# An antibody Fv against a phage DUF3127 protein

The starting design was an antibody Fv whose heavy chain (HC) and light chain (LC) sat across the strands and acidic C-terminal tail of a DUF3127 domain-containing protein from an uncultured Caudovirales phage.

Target sequence: MEELKAKGSIVLIGEPRQVSEKMNLREFVLSIGDKYPQLVQFQAVNERVKFLDGAKVGQECEVKFDLRGREYNGKYYVSLNAWDIRVEAAAPALKPISDEIDDDLPF

Starting design: VH: DVQLQESGPGLVKPSQSLSLTCSVTGYSILGLYVWSWIRQFPGNKLEWMGYIDPFGDTDFNPSLKSRFSITRDTSKNQFFLKLNSVTTEDTATYYCTRRHILQYSIPFWGQGTSVTVSS VL: DIQLTQTTSSLSASLGDRVTISCRASQDIYKNLNWYQQKPDGTVKLLIYYASKLASGVPSRFTASGSGRDYSLAISNLEQEDIATYFCQQTGSDPSTFGGGTKLEIK

Modelled complex:
Amino acid sequence: MEELKAKGSIVLIGEPRQVSEKMNLREFVLSIGDKYPQLVQFQAVNERVKFLDGAKVGQECEVKFDLRGREYNGKYYVSLNAWDIRVEAAAPALKPISDEIDDDLPF
Amino acid sequence: DVQLQESGPGLVKPSQSLSLTCSVTGYSILGLYVWSWIRQFPGNKLEWMGYIDPFGDTDFNPSLKSRFSITRDTSKNQFFLKLNSVTTEDTATYYCTRRHILQYSIPFWGQGTSVTVSS
Amino acid sequence: DIQLTQTTSSLSASLGDRVTISCRASQDIYKNLNWYQQKPDGTVKLLIYYASKLASGVPSRFTASGSGRDYSLAISNLEQEDIATYFCQQTGSDPSTFGGGTKLEIK
């Protein structure tokens, strides 16, 4: 099976949170593509949450991920489960896509 | 200055549809936000009704079933609620809200608009 | 659906007092609980997220704790501006649900 991977700038990083007895997760969003950027949400689960330690908005990031699908009430949902996350060190950061990011986050 | 303002009719007859508008100022409705409707019944009970996310996907409280929809008009910086087949039990104050897609708490609430369903 | 119970519907206290408001969930919600203040004019403000984390701009005299099914909000050194109704909200299971509210009055 081919690896699914993507590369983009980090535009959001959520706080780690427990969602069940066995599951800790941390969500993040990459801006993928140059001309028509796509805002794509990923999640890191359990041990992989720590891969985002020290990551900052604006850093380049490469993720390898699985598709996690489910059905609910006749609708089909997908999550992008990142299992390898490589954040590029100390490059000049691109500005966040929107000033609105800073106003909404609890941290 | 982010502000959310609900507008719409204050009185709706049973069996009709309720339509409300949330007008957003100070920020673009385009962005990494989840837009929701929450209503407060007489007696203070709050009910989360549903959301629309940045990708246009919606999810609704099962208690509302197929009666409820949320849409948006990005050119007007607005999003909307439609609730069909209303009864007196839909009498409430309706709030529009905004949260960031990675935030599960709700920091931005509108002022609320009172709706009465009555003959 | 997860029920949240705030057994005290109203409290009366004096300026400078400390009060505690309780919220009990019908099942474990793994700290996915938020606290809101609703002023008499209907305006709503986020106080606490993820059981114990203080939202931006909220005075440190607001504190909160809890785990499992049992959560509490404490307000120290009560001020006149604290006249409000306080709601808990769970985000651990869909649909999200709210407690019935606790009205605080200053005598």
């Amino acid at each position: 099976m081919e690896e699914l991977k993507a590369k983009g700038s980090i535009v959001l990083i959520g706080e780690p949170r427990q969602v069940s007895e066995k599951m800790n997760l941390r969500e993040f969003v990459l801006s993928i593509g140059d001309k028509y950027p796509q805002l794509v949400q990923f999640q890191a689960v359990n041990e992989r949450v720590k891969f985002l330690d020290g990551a900052k908005v604006g850093q380049e990031c490469e993720v390898k991920f699985d598709l996690r699908g489910r059905e609910y009430n006749g609708k089909y949902y997908v999550s992008l489960n990142a299992w390898d996350i490589r954040v590029e060190a100390a490059a000049p950061a691109l500005k966040p896509i929107s000033d609105e990011i800073d106003d909404d986050l609890p941290f | 200055d982010v502000q959310l303002q609900e507008s719409g009719p204050g009185l709706v007859k049973p069996s009709q549809s309720l339509s409300l508008t949330c007008s957003v100022t100070g920020y673009s409705i385009l962005g990494l936000y989840v837009w929701s409707w929450i209503r407060q019944f007489p007696g203070n009970k709050l009910e989360w009704m549903g959301y629309i996310d940045p990708f246009g996907d919606t999810d609704f409280n099962p208690s509302l079933k197929s009666r409820f929809s949320i849409t948006r008009d990005t050119s007007k910086n607005q999003f909307f609620l439609k609730l069909n087949s209303v009864t007196t039990e839909d009498t409430a104050t309706y709030y529009c809200t905004r949260r960031h897609i990675l935030q599960y708490s709700i920091p931005f609430w509108g002022q609320g608009t009172s709706v009465t369903v009555s003959s | 659906d997860i029920q949240l119970t705030q057994t005290t519907s109203s409290l009366s206290a004096s300026l400078g007092d400390r009060v505690t408001i309780s919220c009990r969930a019908s099942q474990d919600i793994y700290k996915n609980l938020n606290w809101y203040q609703q002023k008499p004019d209907g305006t709503v403000k986020l106080l606490i997220y993820y059981a114990s984390k203080l939202a931006s701009g909220v005075p440190s005299r607001f504190t909160a704790s809890g785990s499992g099914r049992d959560y509490s909000l404490a307000i120290s050194n009560l001020e006149q501006e604290d006249i409000a109704t306080y709601f808990c909200q769970q985000t651990g299971s869909d649909p999200s649900t709210f407690g019935g509210g606790t009205k605080l009055e200053i005598k």

All structures and binding effects described here came from computational prediction, not from laboratory experiments. Numbering runs sequentially along each chain, and residues without an HC or LC label belong to the target.

CDR-H3 reached both the strands around Leu12 and Glu27 and the tail around Asp104. CDR-H1 met Leu39 and Glu100, while the light chain lay along Glu15 to Glu21 and touched Pro106.

## The tail and the strand face

The first candidate was HC Y27K/LC Y49W. HC Tyr27 had rested against Glu100, and LC Tyr49 against Pro106. This variant, set against the running best (still the starting design), was a weaker predicted binder. It gave no reliable pose, and neither replacement could be blamed individually.

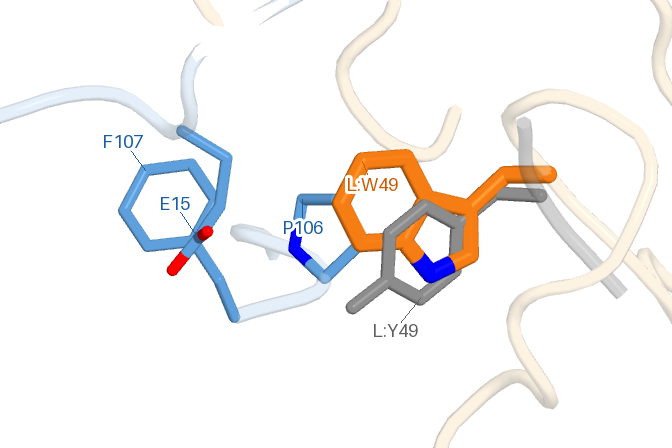
LC Y49W near Glu15, Pro106 and Phe107, with the old side chain gray, the new one orange and target residues blue. Only one of the repeated predictions is pictured each time, with dashes for its possible hydrogen bonds; the text goes by what most predictions agree on, which may be fewer bonds.

HC L102R/Y104M changed two CDR-H3 residues. HC Leu102 had nestled among Leu12, Ile13, Gly14, Glu27, Phe28, Val29 and Gln41, while HC Tyr104 hydrogen-bonded to Arg17 and Glu27. Next to the running best, the variant was predicted to bind worse. Its placement was uncertain. Either a charge in a largely nonpolar patch or the missing hydroxyl could have been responsible.

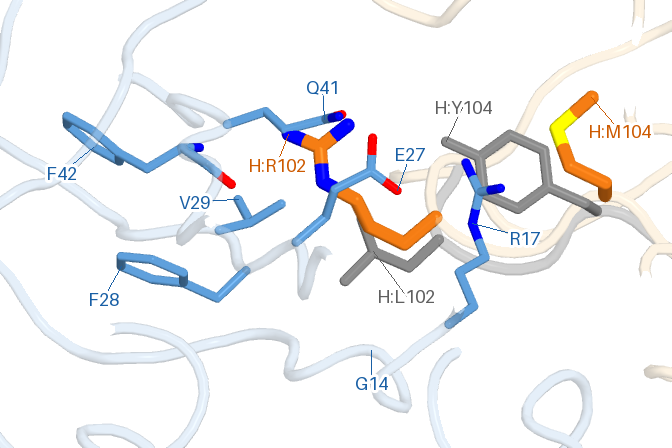
HC L102R/Y104M laid onto the earlier pose, near Arg17, Glu27, Phe28 and Val29.

HC S28F replaced a CDR-H1 serine whose backbone hydrogen-bonded to Glu100. The model output was impaired binding, with no dependable pose. Phenylalanine keeps the same backbone groups, so the old contact did not explain this.

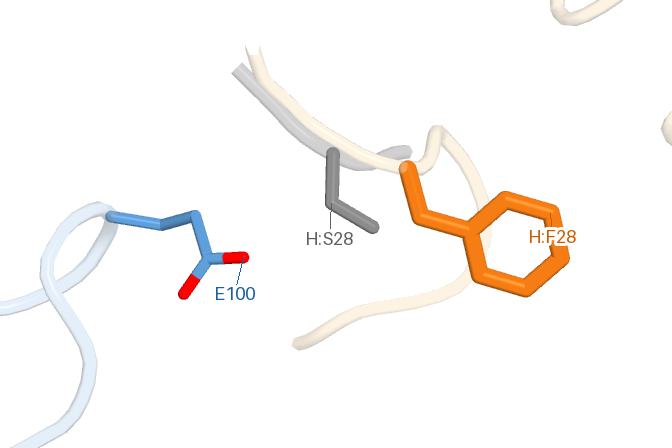
HC S28F beside Glu100.

HC Y104F removed only the hydroxyl from the tyrosine bonded to Arg17 and Glu27. Set against the running best, it was a weaker binder in the prediction, and no clear pose emerged. The ring alone was apparently insufficient beside those charged residues.

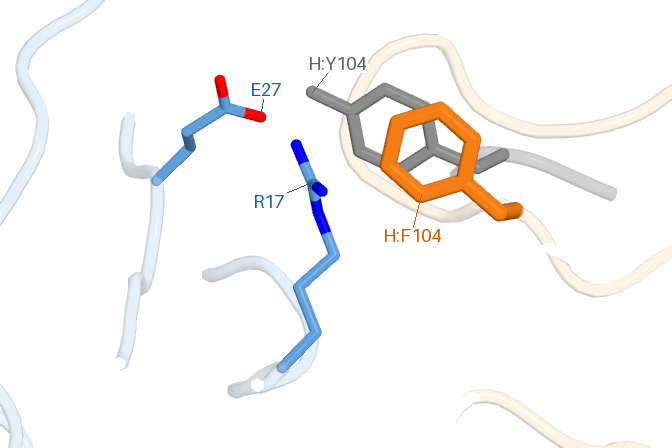
HC Y104F with Arg17 and Glu27.

LC Y30A trimmed a CDR-L1 tyrosine that lay across Gln18, Ser20 and Glu21. Next to the running best, it was expected to bind worse. The model could not place it confidently, plausibly because a methyl group cannot cover that stretch.

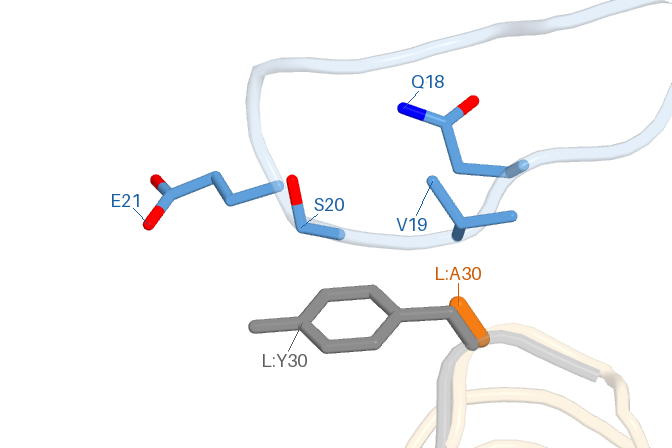
LC Y30A laid onto the earlier pose, beside Gln18 to Glu21.

## The CDR-H3 base and the light-chain face

HC P107V replaced a proline that only grazed Asp104. The model output was improved binding, making this the running best. The valine lightly brushed Asp103 and Asp104, while HC Tyr27 and HC Tyr33 lost their contacts with Glu100. These contacts hardly explained the gain, though removing proline's backbone restraint may have let the loop settle differently.

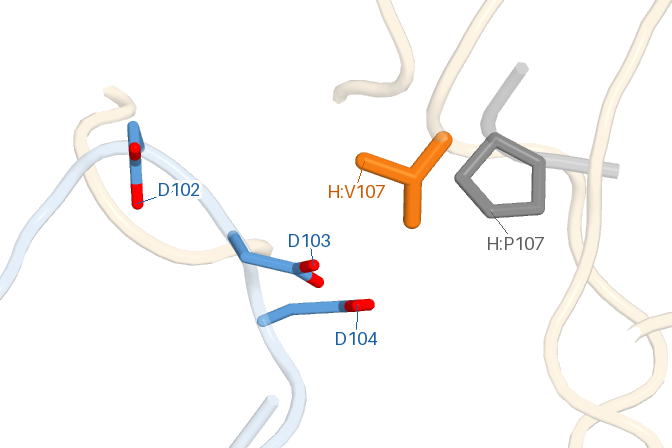
HC P107V near Asp102, Asp103 and Asp104.

LC Y49E altered a framework tyrosine that now just skimmed Glu15. Set against the running best, it was a roughly equivalent predicted binder and was not kept. The glutamate found no steady partner and the pose shifted, costing the LC Lys53 salt bridge to Glu15 and the HC Phe108 contact with Asp103. Those contacts seemed dispensable in the shifted pose.

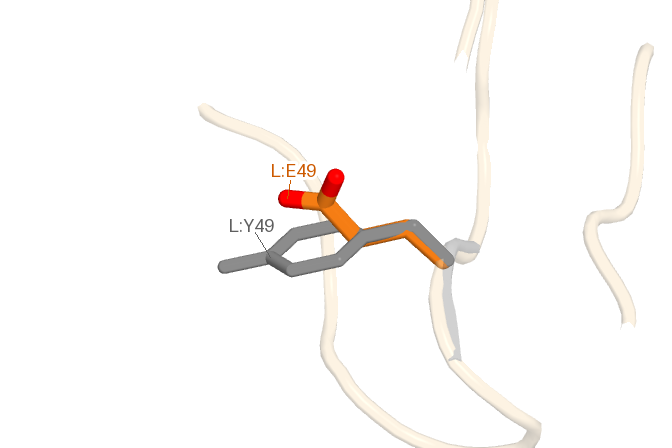
LC Y49E with the old binder laid onto the new pose and no target residue close enough to draw.

LC N32D/Y49T changed that same tyrosine along with LC Asn32, which hydrogen-bonded to the Gln18 backbone. Next to the running best, the pair was predicted to bind far worse and had no trustworthy pose. Aspartate lacks asparagine's hydrogen-bond donor and adds charge near an acidic surface, a plausible cause that was never tested alone.

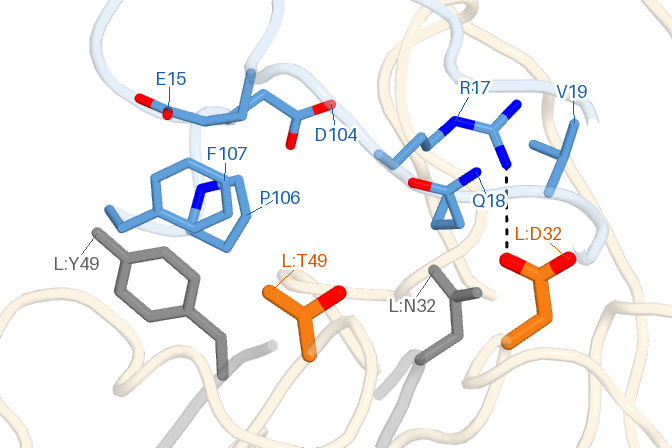
LC N32D/Y49T near Glu15, Arg17, Gln18 and Pro106.

In HC Y33K/LC Y30L, HC Tyr33 had no steady contact left to lose. LC Tyr30 still covered Gln18, Ser20 and Glu21, and now also hydrogen-bonded to the Glu21 backbone. The model output was severely impaired binding, without a settled pose. Leucine lacks the flat ring and hydroxyl, but the lysine may also have contributed.

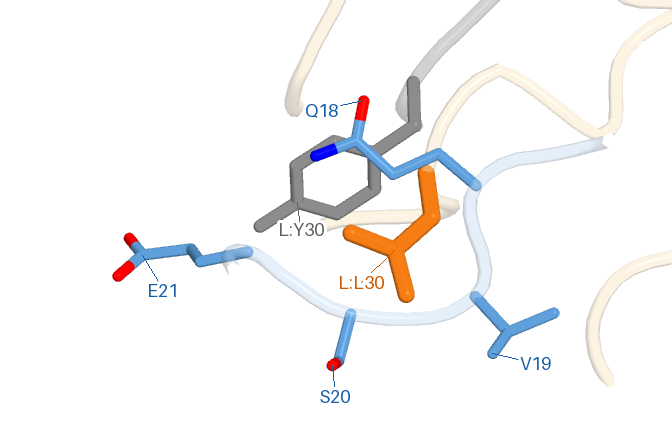
LC Y30L beside Gln18, Val19, Ser20 and Glu21.

HC Y33F changed the disengaged CDR-H1 tyrosine alone. Set against the running best, it was about equivalent in predicted binding and was left behind. The phenylalanine leaned on Asp104. HC Tyr27 regained Glu100, the HC His100 backbone bonded to Asp104, and HC Leu102 picked up Val29. The hydroxyl looked unnecessary, and the extra contacts brought no evident benefit.

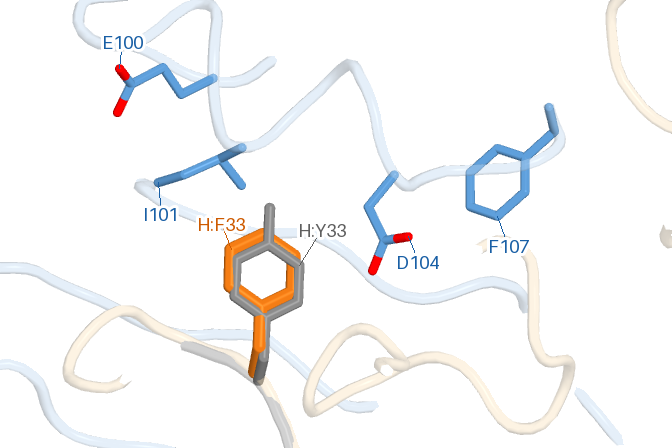
HC Y33F near Glu100, Ile101, Asp104 and Phe107.

HC S105R/LC Y30E combined a CDR-H3 serine lacking steady contacts with the tyrosine covering Gln18 to Glu21. Next to the running best, it was modelled as binding much worse. No pose was reliable. A glutamate near Glu21 could be repelled, although the arginine's share remained unknown.

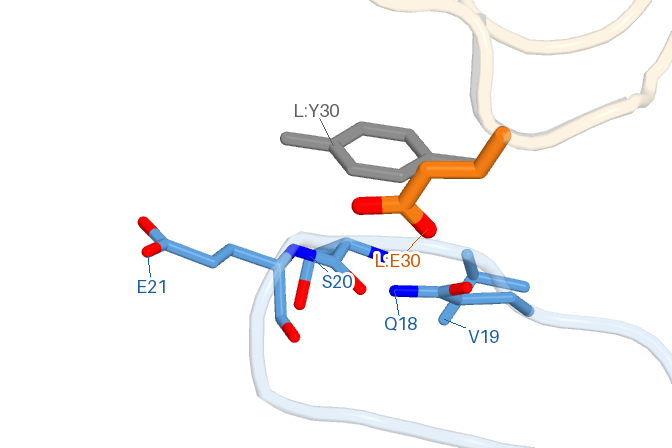
LC Y30E laid onto the earlier pose, beside Gln18 to Glu21.

HC Y104F/LC Y30K changed two contacting tyrosines. HC Tyr104 had pressed against Arg17 and Glu27 and hydrogen-bonded to the latter, while LC Tyr30 held its usual stretch. The model output was greatly impaired binding, again with uncertain placement. Both positions had been sensitive individually, so both may have contributed.

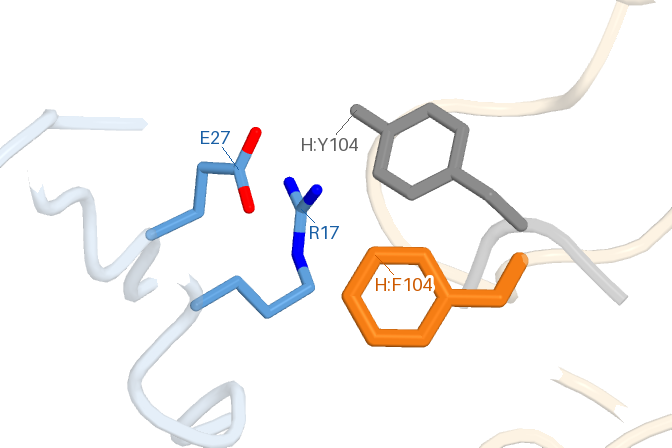
HC Y104F next to Arg17 and Glu27.

## The rim and the central CDR-H3 contacts

HC Y27K/P54Y replaced residues in CDR-H1 and CDR-H2 that had no steady target contact. Set against the running best, this was a stronger predicted binder, and both replacements were carried forward. HC Tyr54 packed against Leu39, and HC Lys27 brushed Glu100. Added hydrophobic contact or charge attraction could have helped, but the two were not separated. HC Y27K had also been in the first candidate, so the accompanying replacement or the background evidently mattered.

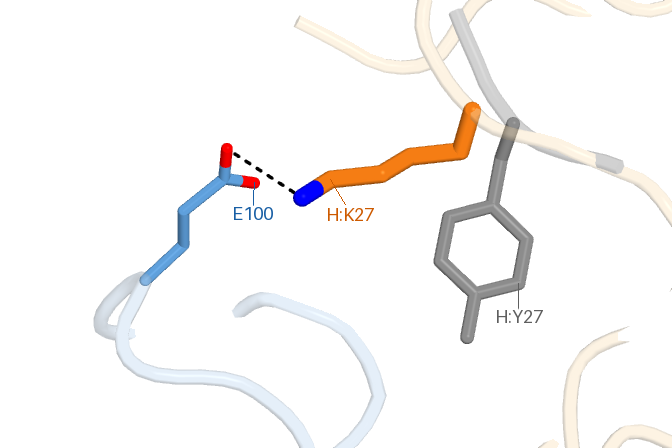
HC Y27K near Glu100.

LC Y30K was then tried alone, replacing the ring that spanned Gln18 to Glu21 and bonded to the Glu21 backbone. Next to the running best, it was predicted to bind far worse, with no convincing pose. Even a charge complementary to Glu21 did not compensate, suggesting that the tyrosine's shape and hydroxyl mattered more.

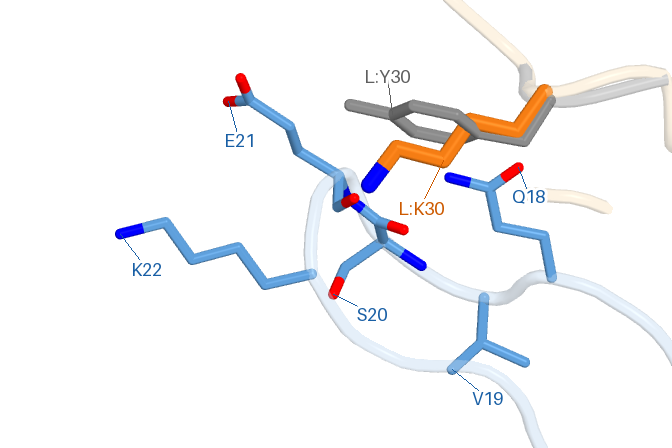
LC Y30K laid onto the earlier pose, beside Gln18 to Lys22.

HC H100R replaced a histidine that touched Leu12 and Asp104 and bonded to Asp104 through its backbone. The model output was essentially unaltered binding, so the histidine stayed. Arginine preserved those contacts, reached Leu105 and hydrogen-bonded to the Ile101 backbone, while HC Ile101 gained contact with Leu12. It formed no salt bridge, perhaps explaining why the added charge offered little.

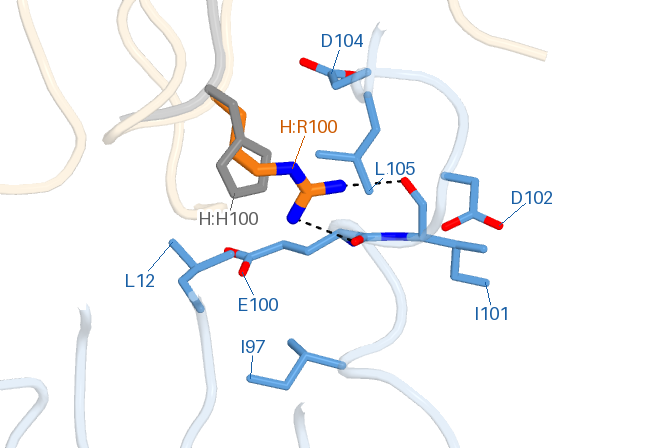
HC H100R among Leu12, Ile101, Asp104 and Leu105.

LC G92L added a side chain at a CDR-L3 position with no steady contact. Set against the running best, it was a stronger binder in the prediction and took its place. The leucine packed against Val19, which LC Tyr30 now also touched. Together they probably sheltered a nonpolar side chain that had been underused.

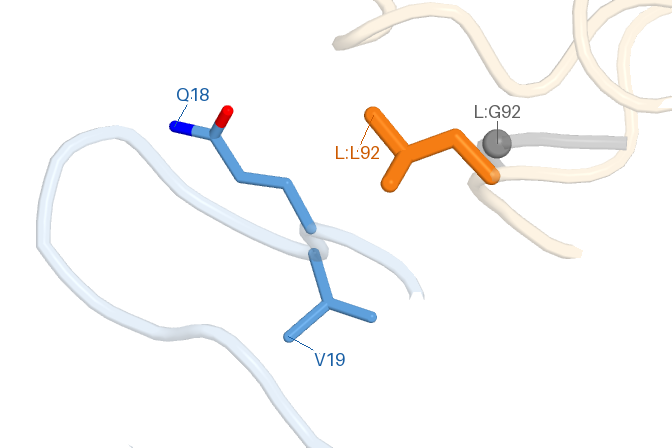
LC G92L beside Gln18 and Val19.

HC L102Q put a polar amide in place of the leucine seated among Leu12 to Gly14, Glu27 to Val29 and Gln41. Next to the running best, it was expected to bind far worse. Glutamine hydrogen-bonded to Gln41 and the Gly14 backbone and still touched Glu27 and Phe28, but gave up Leu12, Ile13 and Val29. LC Tyr30 also lost Val19. The new hydrogen bonds apparently could not repay the lost hydrophobic packing.

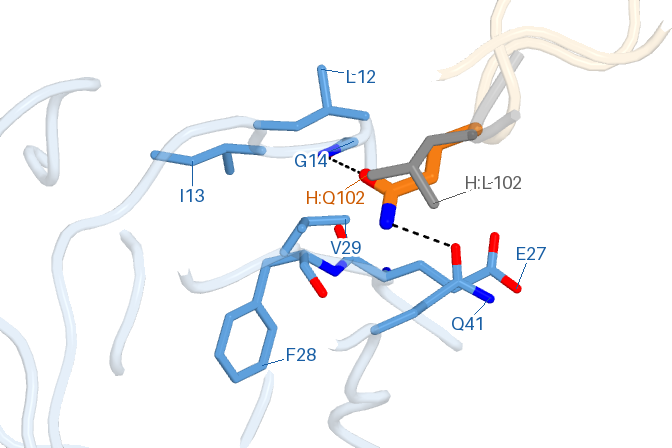
HC L102Q among Leu12, Ile13, Gly14, Glu27, Phe28, Val29 and Gln41.

HC S105G/LC Y50V shortened a serine that grazed Pro106 and a CDR-L2 tyrosine that lay on Arg17 and bonded to the Gln18 backbone. The model output was impaired binding, and the pair was dropped. Neither new residue held a steady contact. HC Gln103 gained Phe107, while HC Tyr104 lost its packing on Glu27. Losing the ring over Arg17 seemed the likelier cause, though added glycine flexibility could not be excluded.

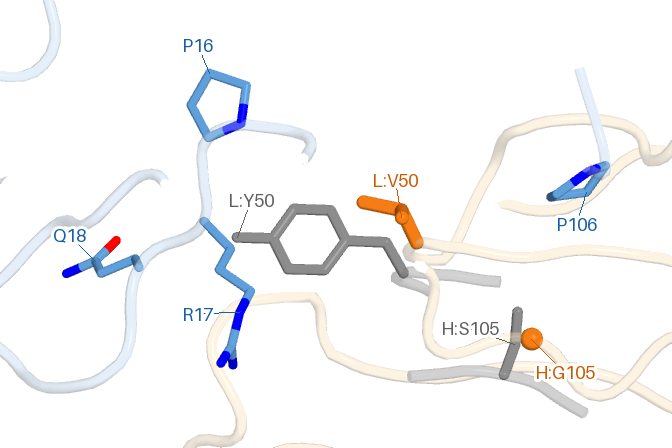
HC S105G/LC Y50V near Pro16, Arg17, Gln18 and Pro106.

## The whole interface

The best design overall carried HC Y27K/P54Y/P107V and LC G92L. It was predicted to bind far better than the starting design, with moderate confidence in the modelled interface.

Final design: VH: DVQLQESGPGLVKPSQSLSLTCSVTGKSILGLYVWSWIRQFPGNKLEWMGYIDYFGDTDFNPSLKSRFSITRDTSKNQFFLKLNSVTTEDTATYYCTRRHILQYSIVFWGQGTSVTVSS VL: DIQLTQTTSSLSASLGDRVTISCRASQDIYKNLNWYQQKPDGTVKLLIYYASKLASGVPSRFTASGSGRDYSLAISNLEQEDIATYFCQQTLSDPSTFGGGTKLEIK

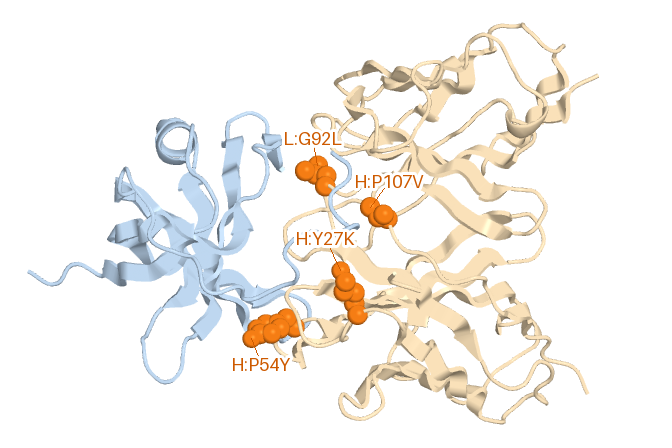
The final complex, with the target pale blue, the binder pale orange and side chains that differ from the start as orange spheres.

On the strand face, the predictions favored hydrophobic leucine at HC 102 and a hydroxyl-bearing tyrosine at HC 104 for Arg17 and Glu27. Along Gln18 to Glu21, they favored tyrosine at LC 30, with leucine at LC 92 covering Val19. LC Asn32 and LC Tyr50 looked worth keeping for their bonds to the Gln18 backbone, and HC Tyr54 for its packing on Leu39, although each was changed only in a pair.

At the acidic tail, valine was preferred to proline at HC 107. HC Arg98, which was never varied, formed salt bridges to Asp102 and Asp104, but another arginine at HC 100 brought no predicted gain. The predictions favored adding nonpolar contact at the rim while avoiding polar or charged residues at HC 102, loss of the HC Tyr104 hydroxyl, and small or charged replacements for LC Tyr30.